The target is a bacterial antibiotic biosynthesis monooxygenase.

Target sequence: MYGLIAKLTAVPNKREELIKILEEGTKNMPGCRSYILAKDAADENVVWVTEIWDRAESHDASLSLATVKDSVARAKPLIAGFEKVAVTNPVGGVGFPSAS

Starting antibody Fv, with the heavy chain (HC) and light chain (LC) each numbered sequentially: VH: QVQLVQSGSEVKKPGASVKVSCKASGYTFTSYGISWVRQAPGQGLEWMGWIKPKDGKTKYGNNLQGRVTVTTDTSTATAYMEVRSLTSDDTAVYYCARHPYPDFRAGNQVWGQGTLVTVSS VL: DVVMTQSPLSLPVTLGQPASISCRSSQSSDNLDNLSFVNWFQQRPGQSPRRLIYKDSDRASGVPDRFSGSGSGTTFTLKISRVEAEDVGIYYCMQRSEDTSTFGQGTKVEIK

Predicted structure:
Amino acid sequence: MYGLIAKLTAVPNKREELIKILEEGTKNMPGCRSYILAKDAADENVVWVTEIWDRAESHDASLSLATVKDSVARAKPLIAGFEKVAVTNPVGGVGFPSAS
Amino acid sequence: QVQLVQSGSEVKKPGASVKVSCKASGYTFTSYGISWVRQAPGQGLEWMGWIKPKDGKTKYGNNLQGRVTVTTDTSTATAYMEVRSLTSDDTAVYYCARHPYPDFRAGNQVWGQGTLVTVSS
Amino acid sequence: DVVMTQSPLSLPVTLGQPASISCRSSQSSDNLDNLSFVNWFQQRPGQSPRRLIYKDSDRASGVPDRFSGSGSGTTFTLKISRVEAEDVGIYYCMQRSEDTSTFGQGTKVEIK
Repeated sequence: MYGLIAKLTAVPNKREELIKILEEGTKNMPGCRSYILAKDAADENVVWVTEIWDRAESHDASLSLATVKDSVARAKPLIAGFEKVAVTNPVGGVGFPSAS
Repeated sequence: QVQLVQSGSEVKKPGASVKVSCKASGYTFTSYGISWVRQAPGQGLEWMGWIKPKDGKTKYGNNLQGRVTVTTDTSTATAYMEVRSLTSDDTAVYYCARHPYPDFRAGNQVWGQGTLVTVSS
Repeated sequence: DVVMTQSPLSLPVTLGQPASISCRSSQSSDNLDNLSFVNWFQQRPGQSPRRLIYKDSDRASGVPDRFSGSGSGTTFTLKISRVEAEDVGIYYCMQRSEDTSTFGQGTKVEIK
């Protein structure tokens, strides 16, 4: 499996709107097993994104989906910072997305 | 007033090194990144790299073959750029520029006046 | 590696007429794996570069409103609605990601 952990910094007062746009754009991505958005507990502008994909190629293919492109275009003006914190190989745990 | 003031022009021989200084004033030095850009005579702008003064993290362009080192001295609010093993192809005006970080929506907000480095035998 | 391709490389213009400069990126600025923004810079003869546009389309402070930036994805445009004598110089696009920057080749604007 292919995992990503990213840190997004929203422009001031836009974190909720950014989360909403990202939630909408990521609902139906082939090969995506988990896509979790979380508010940072201390920094009111920070959103954490934790992704699990069946394979990296599915993640790359998702960037071409019309819904993802639309969501990125709407989200981009609200993003003041972006950092890919880690690329991982998820292996298990409670809540781990199993193959159907 | 935000200002970046660079050291004066230099003439160097092939094989030497050059170190250009960039003194920042009018803002909190550790709150912004410093980029380095060069421009050979009659040529376009070439990004060389950047440094975050707060933690010293750097990134370099691929075209410099590991010959470039950027550093800062936060006590004097000064950034430095060194090019080693100079050749005539390194003759250029070297600029420092301030850019926001982590806010990457913008680059190179304020530029220094440039430092001409001439490499000739 | 990102490659920024400007067009045209030389742009002779008549005073008072519009000018348009295009910049094409080899990688989309909307790529979530390497999200980036386009900036535009003006370099007048003998001067340091000056930022005109950032965030793809926002005018920098003190930049006249005859300058505008537009575009998304891979294609970006700088427009000057009415060229003035002081607009002579070389214009550069630059795509900035979190950790890298890449300039276009430059477009020389001159009065014909």

Nothing here is measured in a lab: the structures are computed, and each effect is judged from the predicted interface.

Round 1 changes HC Asp103 to Asn and HC Arg105 to Phe in CDR-H3, plus LC Ser36 to Glu in CDR-L1. Predicted binding is about the same, so the starting design remains the parent. HC Asn103 meets target Gly81, and HC Phe105 extends arginine's contact with target Ala80 to Ile79 and Gly81. LC Glu36 keeps a backbone hydrogen bond to target Lys76, but LC Ser29 loses its bonds to that lysine, so gains and losses may cancel.

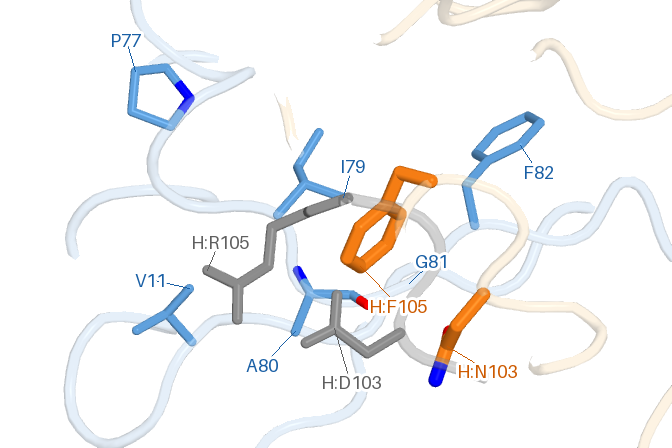
HC Arg105 to Phe and Asp103 to Asn near target Ile79, Ala80 and Gly81, with old side chains gray, new ones orange and target residues blue. Dashes in these pictures mark polar contacts in a single prediction; a bond that most other predictions lack is treated as absent in the text.

Round 2 combines HC Phe104 to His, LC Ser36 to Arg and LC Asp56 to Phe (CDR-L2). This variant is predicted to bind far more weakly and is dropped. It has no reliable pose, leaving only the old contacts as clues. HC Phe104 lies against target Ala80, Gly81 and Phe82, which probably suit histidine less. Target Lys76 also loses LC Asp56 as a salt-bridge partner and may be repelled by the arginine.

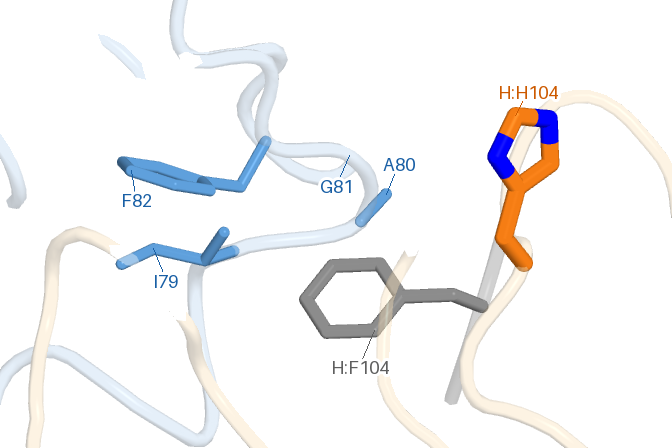
HC Phe104 to His, laid onto the parent's pose, beside target Ala80, Gly81 and Phe82.

Round 3 tries LC Asp58 to Glu in CDR-L2, with no real shift in predicted binding. Neither acid makes steady contact with the target, and the parent stays.

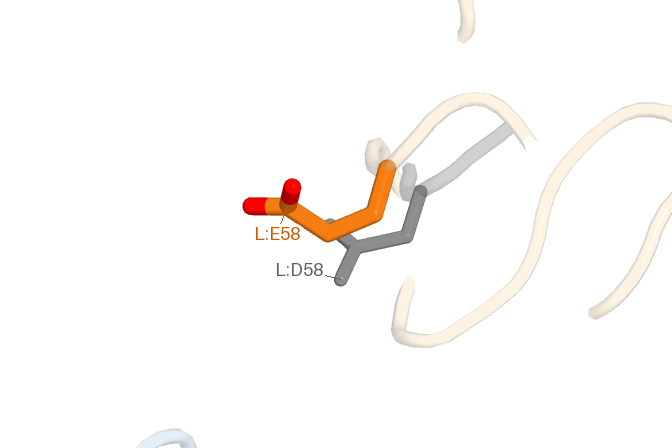
LC Asp58 to Glu, with no target residue close enough to draw.

Round 4 changes LC Leu32 to Ile, LC Asp33 to Gly and LC Asp56 to Thr. The prediction is weaker binding, and the changes are discarded. The new pose is uncertain, but in the parent these residues respectively touch target Val72, hydrogen-bond to target His59 and pair with target Lys76. Removing the acids plausibly hurts, though no single change can be blamed.

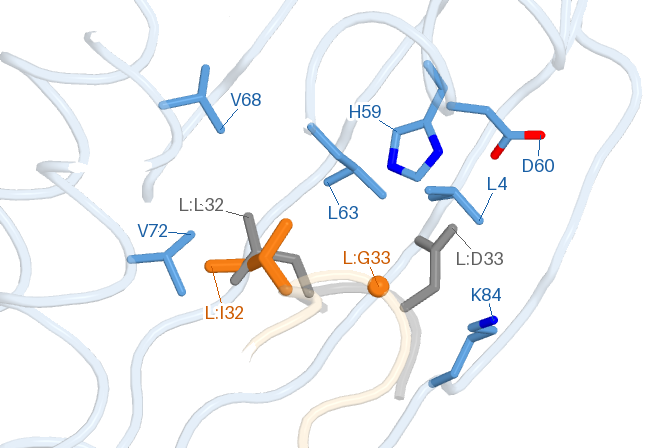
LC Asp33 to Gly and Leu32 to Ile near target His59, Asp60 and Val72.

Round 5 takes LC Arg96 to Gln in CDR-L3. It is predicted to bind more tightly and becomes the parent. Neither side chain steadily touches the target. An unfavorable approach between LC Asp33 and target Asp60 disappears, so the benefit may come indirectly, through how the loops sit.

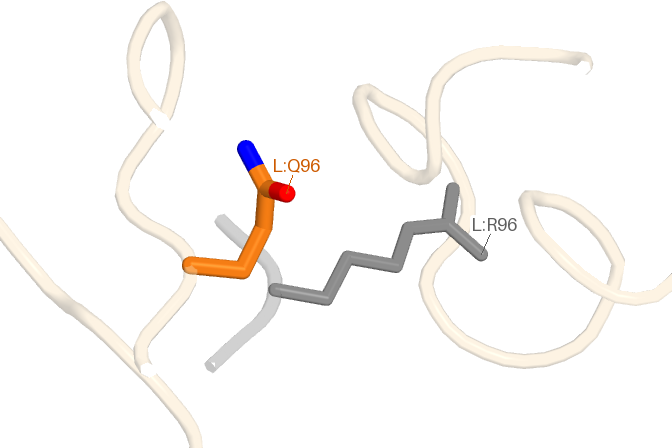
LC Arg96 to Gln, with no target residue within drawing range.

Round 6 changes LC Asn31 to Leu in CDR-L1, and the model expects weaker binding, so the parent stands. The asparagine rests against target Leu63. Leucine looks like a natural partner for that, but the variant has no dependable pose and the contacts leave the loss unexplained.

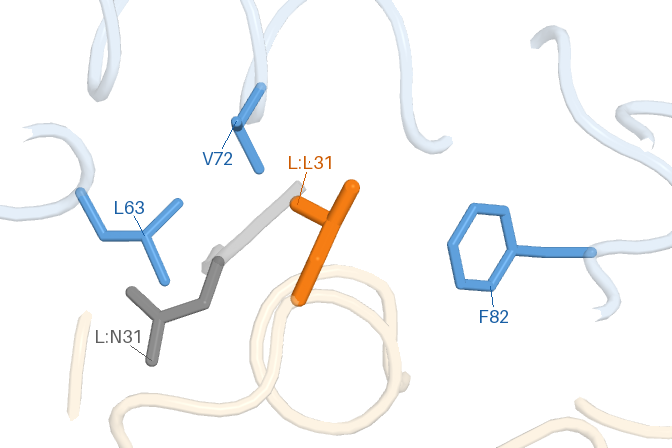
LC Asn31 to Leu near target Leu63, Val72 and Phe82.

Round 7 brings together HC Phe104 to Tyr, LC Leu35 to Phe and LC Phe37 to Asp. The set is predicted to bind more weakly and is not kept. LC Phe35 adds target Val72 and Lys76 to leucine's contacts with Ile79 and Phe82, while LC Asp37 trades packing against that lysine for a salt bridge. However, HC Tyr104 touches only target Gly81, losing Ala80 and Phe82, and LC Glu98 approaches the like-charged target Glu83. These costs may outweigh the new contacts.

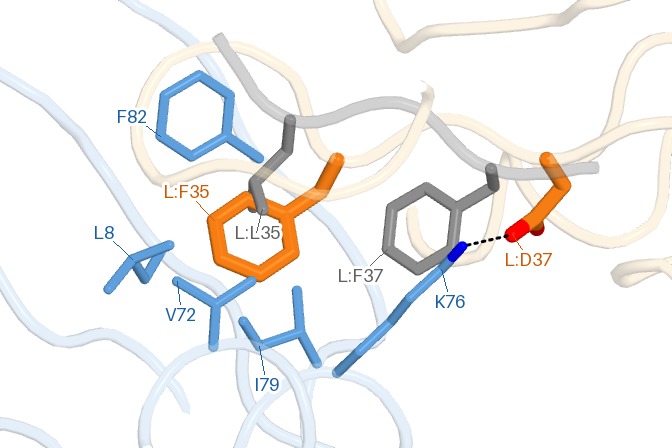
LC Leu35 to Phe and Phe37 to Asp beside target Val72, Lys76, Ile79 and Phe82.

In round 8, HC Pro53 to Val (CDR-H2) joins HC His99 to Ser and HC Ala106 to Asp (CDR-H3). Predicted binding holds level, and the parent is retained. None of these positions has a steady target contact before or after, which probably explains the tolerance.

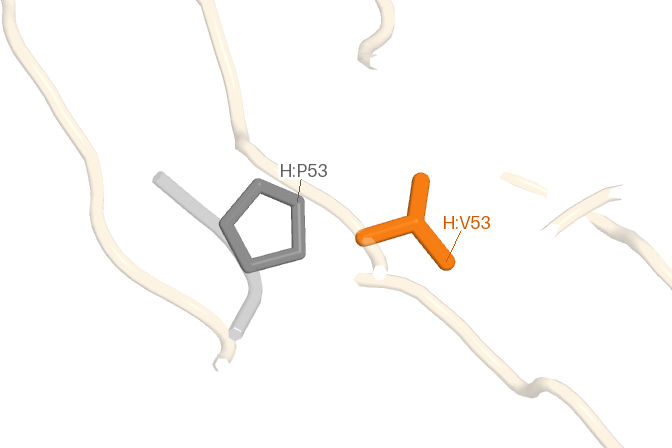
HC Pro53 to Val, with no target residue near enough to show.

Round 9 changes LC Asp30 to Leu in CDR-L1. Weaker binding is predicted, so aspartate stays. Both side chains pack against target Val72 and Ala73, but only aspartate forms a salt bridge with target Lys76. Leucine apparently gives up that pairing without finding new partners, and its neighbor LC Leu32 slips off target Val72.

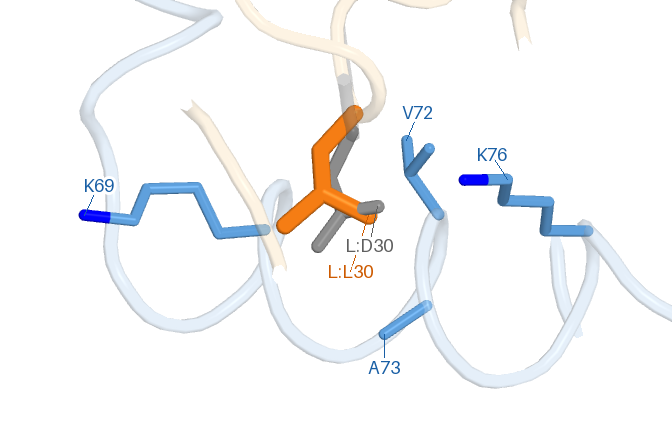
LC Asp30 to Leu beside target Val72, Ala73 and Lys76.

Round 10 tests HC Arg105 to Glu, LC Leu32 to Pro and LC Ser36 to Met. The variant is expected to bind about as well as the parent and does not replace it. LC Pro32 still touches target Val72, and LC Met36 keeps the backbone bond to target Lys76, which needs no particular side chain. HC Glu105 leaves target Ala80 and LC Asp30 loses its salt bridge, perhaps offset by LC Glu98 reaching target Lys84.

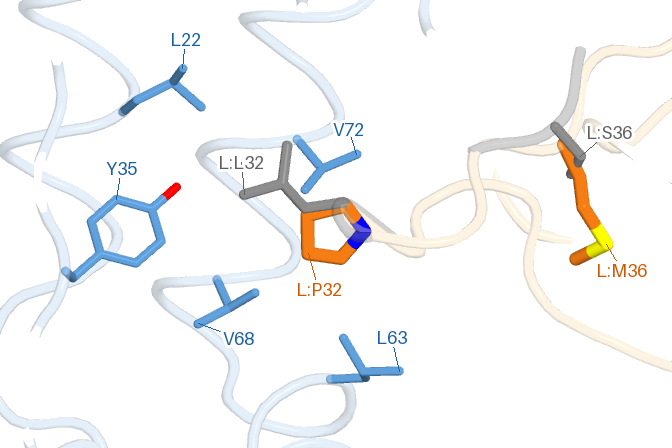
LC Leu32 to Pro and Ser36 to Met, with target Leu63, Val68 and Val72.

Round 11 changes only HC Phe104 to Trp, which is predicted to bind more weakly and is set aside. No trustworthy pose emerges. Phenylalanine fits against target Ala80, Gly81 and Phe82, and since histidine and tyrosine also appear in weaker variants, this spot may be selective about ring size and polarity.

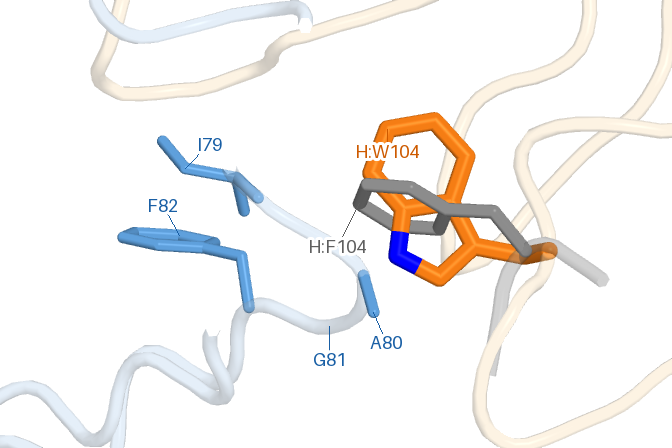
HC Phe104 to Trp beside target Ala80, Gly81 and Phe82.

Round 12 pairs HC Asp103 to Thr with LC Asn31 to Leu. Together they are predicted to bind more tightly, and both enter the parent. HC Thr103 only grazes target Ala80, as aspartate does, and LC Leu31 lacks asparagine's steady contact with target Leu63. The gains lie elsewhere: HC Lys57 forms a salt bridge with target Glu83, HC Pro102 meets target Thr9, and HC Arg105 bonds backbone to backbone with target Ala80. Since the leucine alone fares worse in round 6, threonine probably helps, either itself or in combination, perhaps by repositioning CDR-H3.

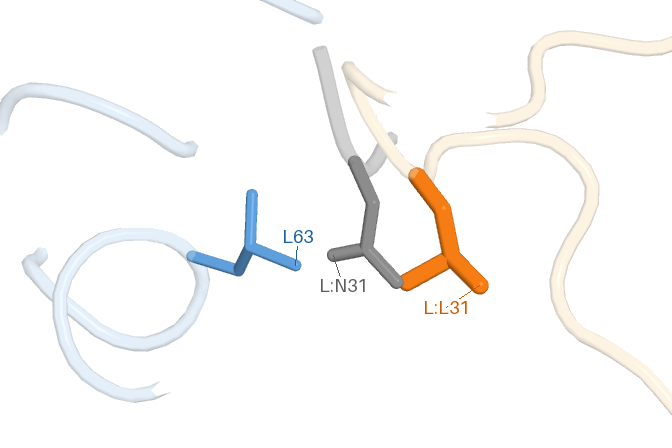
LC Asn31 to Leu near target Leu63.

Round 13 takes HC His99 to Gly. The result is predicted to bind more weakly, so histidine remains. Neither residue steadily contacts the target, yet the new HC contacts with target Glu83 and Thr9 vanish, as does the packing of HC Phe104 against target Ala80. Serine is tolerated here within round 8's combination, so glycine's extra flexibility may be unsettling the loop.

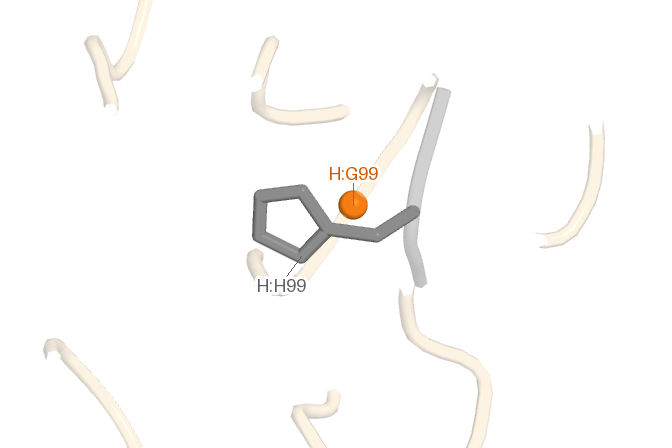
HC His99 to Gly, with the parent laid onto the new pose and no target residue close enough to draw.

Round 14 combines HC Arg105 to Glu, HC Ala106 to Ser and LC Leu35 to Ile. This design is predicted to bind far more tightly and takes over as parent. HC Glu105 keeps the backbone bond to target Ala80 and also packs against it, while position 106 stays off the target. LC Ile35 touches target Ile79 and Phe82 instead of Lys76 and Ile79, so its branched shape may suit this hydrophobic patch. LC Asp30 also settles against target Lys69, Val72 and Ala73, and LC Asp33 moves away from target Asp60, which it had approached again. The credit cannot be split among the changes.

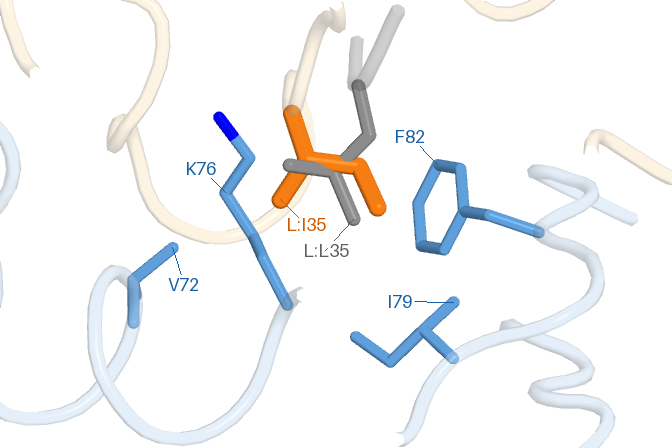
LC Leu35 to Ile among target Val72, Lys76, Ile79 and Phe82.

Round 15 changes HC Thr103 to Leu and LC Phe37 to Tyr. Predicted binding weakens, and neither is carried forward. HC position 103 still only skims the target. LC Tyr37 keeps the packing against target Lys76 and adds a hydrogen bond to its backbone, but LC Leu32 loses target Met29 and LC Ile35 loses target Ile79. The polar gain may not repay the lost hydrophobic contact.

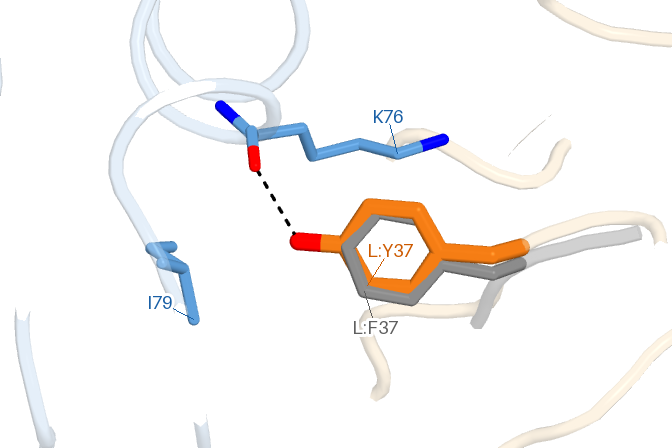
LC Phe37 to Tyr beside target Lys76 and Ile79.

Round 16 tries LC Asp58 to Glu on the current parent. Predicted binding is essentially unchanged, and aspartate stays. The position again makes no steady target contact, although LC Lys55 gains a hydrogen bond to the backbone of target Pro77.

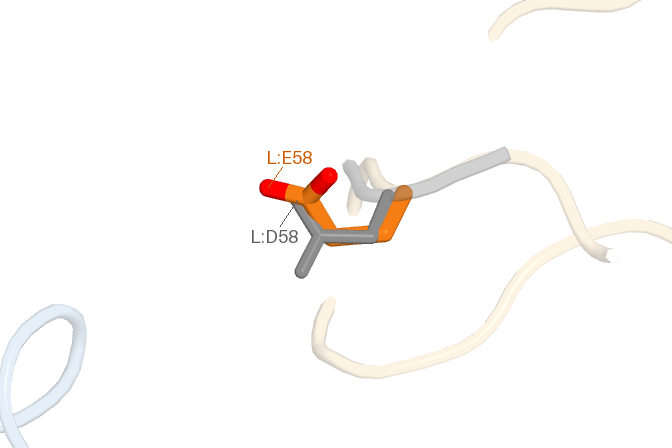
LC Asp58 to Glu, with no target residue close enough to show.

The best design comes from round 14 and is predicted to bind far more tightly than the start, with a confidently modelled interface. It carries HC Thr103, Glu105 and Ser106, and LC Leu31, Ile35 and Gln96.

Final sequence: VH: QVQLVQSGSEVKKPGASVKVSCKASGYTFTSYGISWVRQAPGQGLEWMGWIKPKDGKTKYGNNLQGRVTVTTDTSTATAYMEVRSLTSDDTAVYYCARHPYPTFESGNQVWGQGTLVTVSS VL: DVVMTQSPLSLPVTLGQPASISCRSSQSSDLLDNISFVNWFQQRPGQSPRRLIYKDSDRASGVPDRFSGSGSGTTFTLKISRVEAEDVGIYYCMQQSEDTSTFGQGTKVEIK

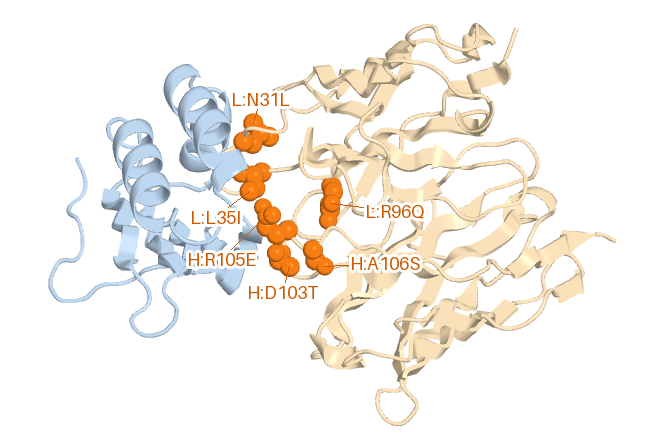
The final complex, with the target pale blue, the binder pale orange and side chains that differ from the start as orange spheres.

The predictions favor a binder that surrounds target Lys76: acids at LC 30 and 56 for salt bridges, phenylalanine at LC 37 for packing, and hydrogen bonds from LC Ser29 and the backbone of LC 36. They also favor aliphatic side chains on the neighboring nonpolar surface. In the final model, LC Leu31 does reach target Leu63, LC Leu32 covers target Met29, Val68 and Val72, and LC Ile35 sits on target Ile79 and Phe82. Target Ala80, where a strand begins, takes backbone hydrogen bonds from HC 104 and 105, with phenylalanine preferred at 104 and glutamate at 105 in the best combination.

The predictions argue against other rings at HC 104, glycine at HC 99 and stripping the acids around target Lys76. Extra polar bonds that come with lost packing also appear unhelpful. Positions off the interface can matter too, as LC Gln96 suggests, and a change that is unfavorable alone can still belong in a better combination.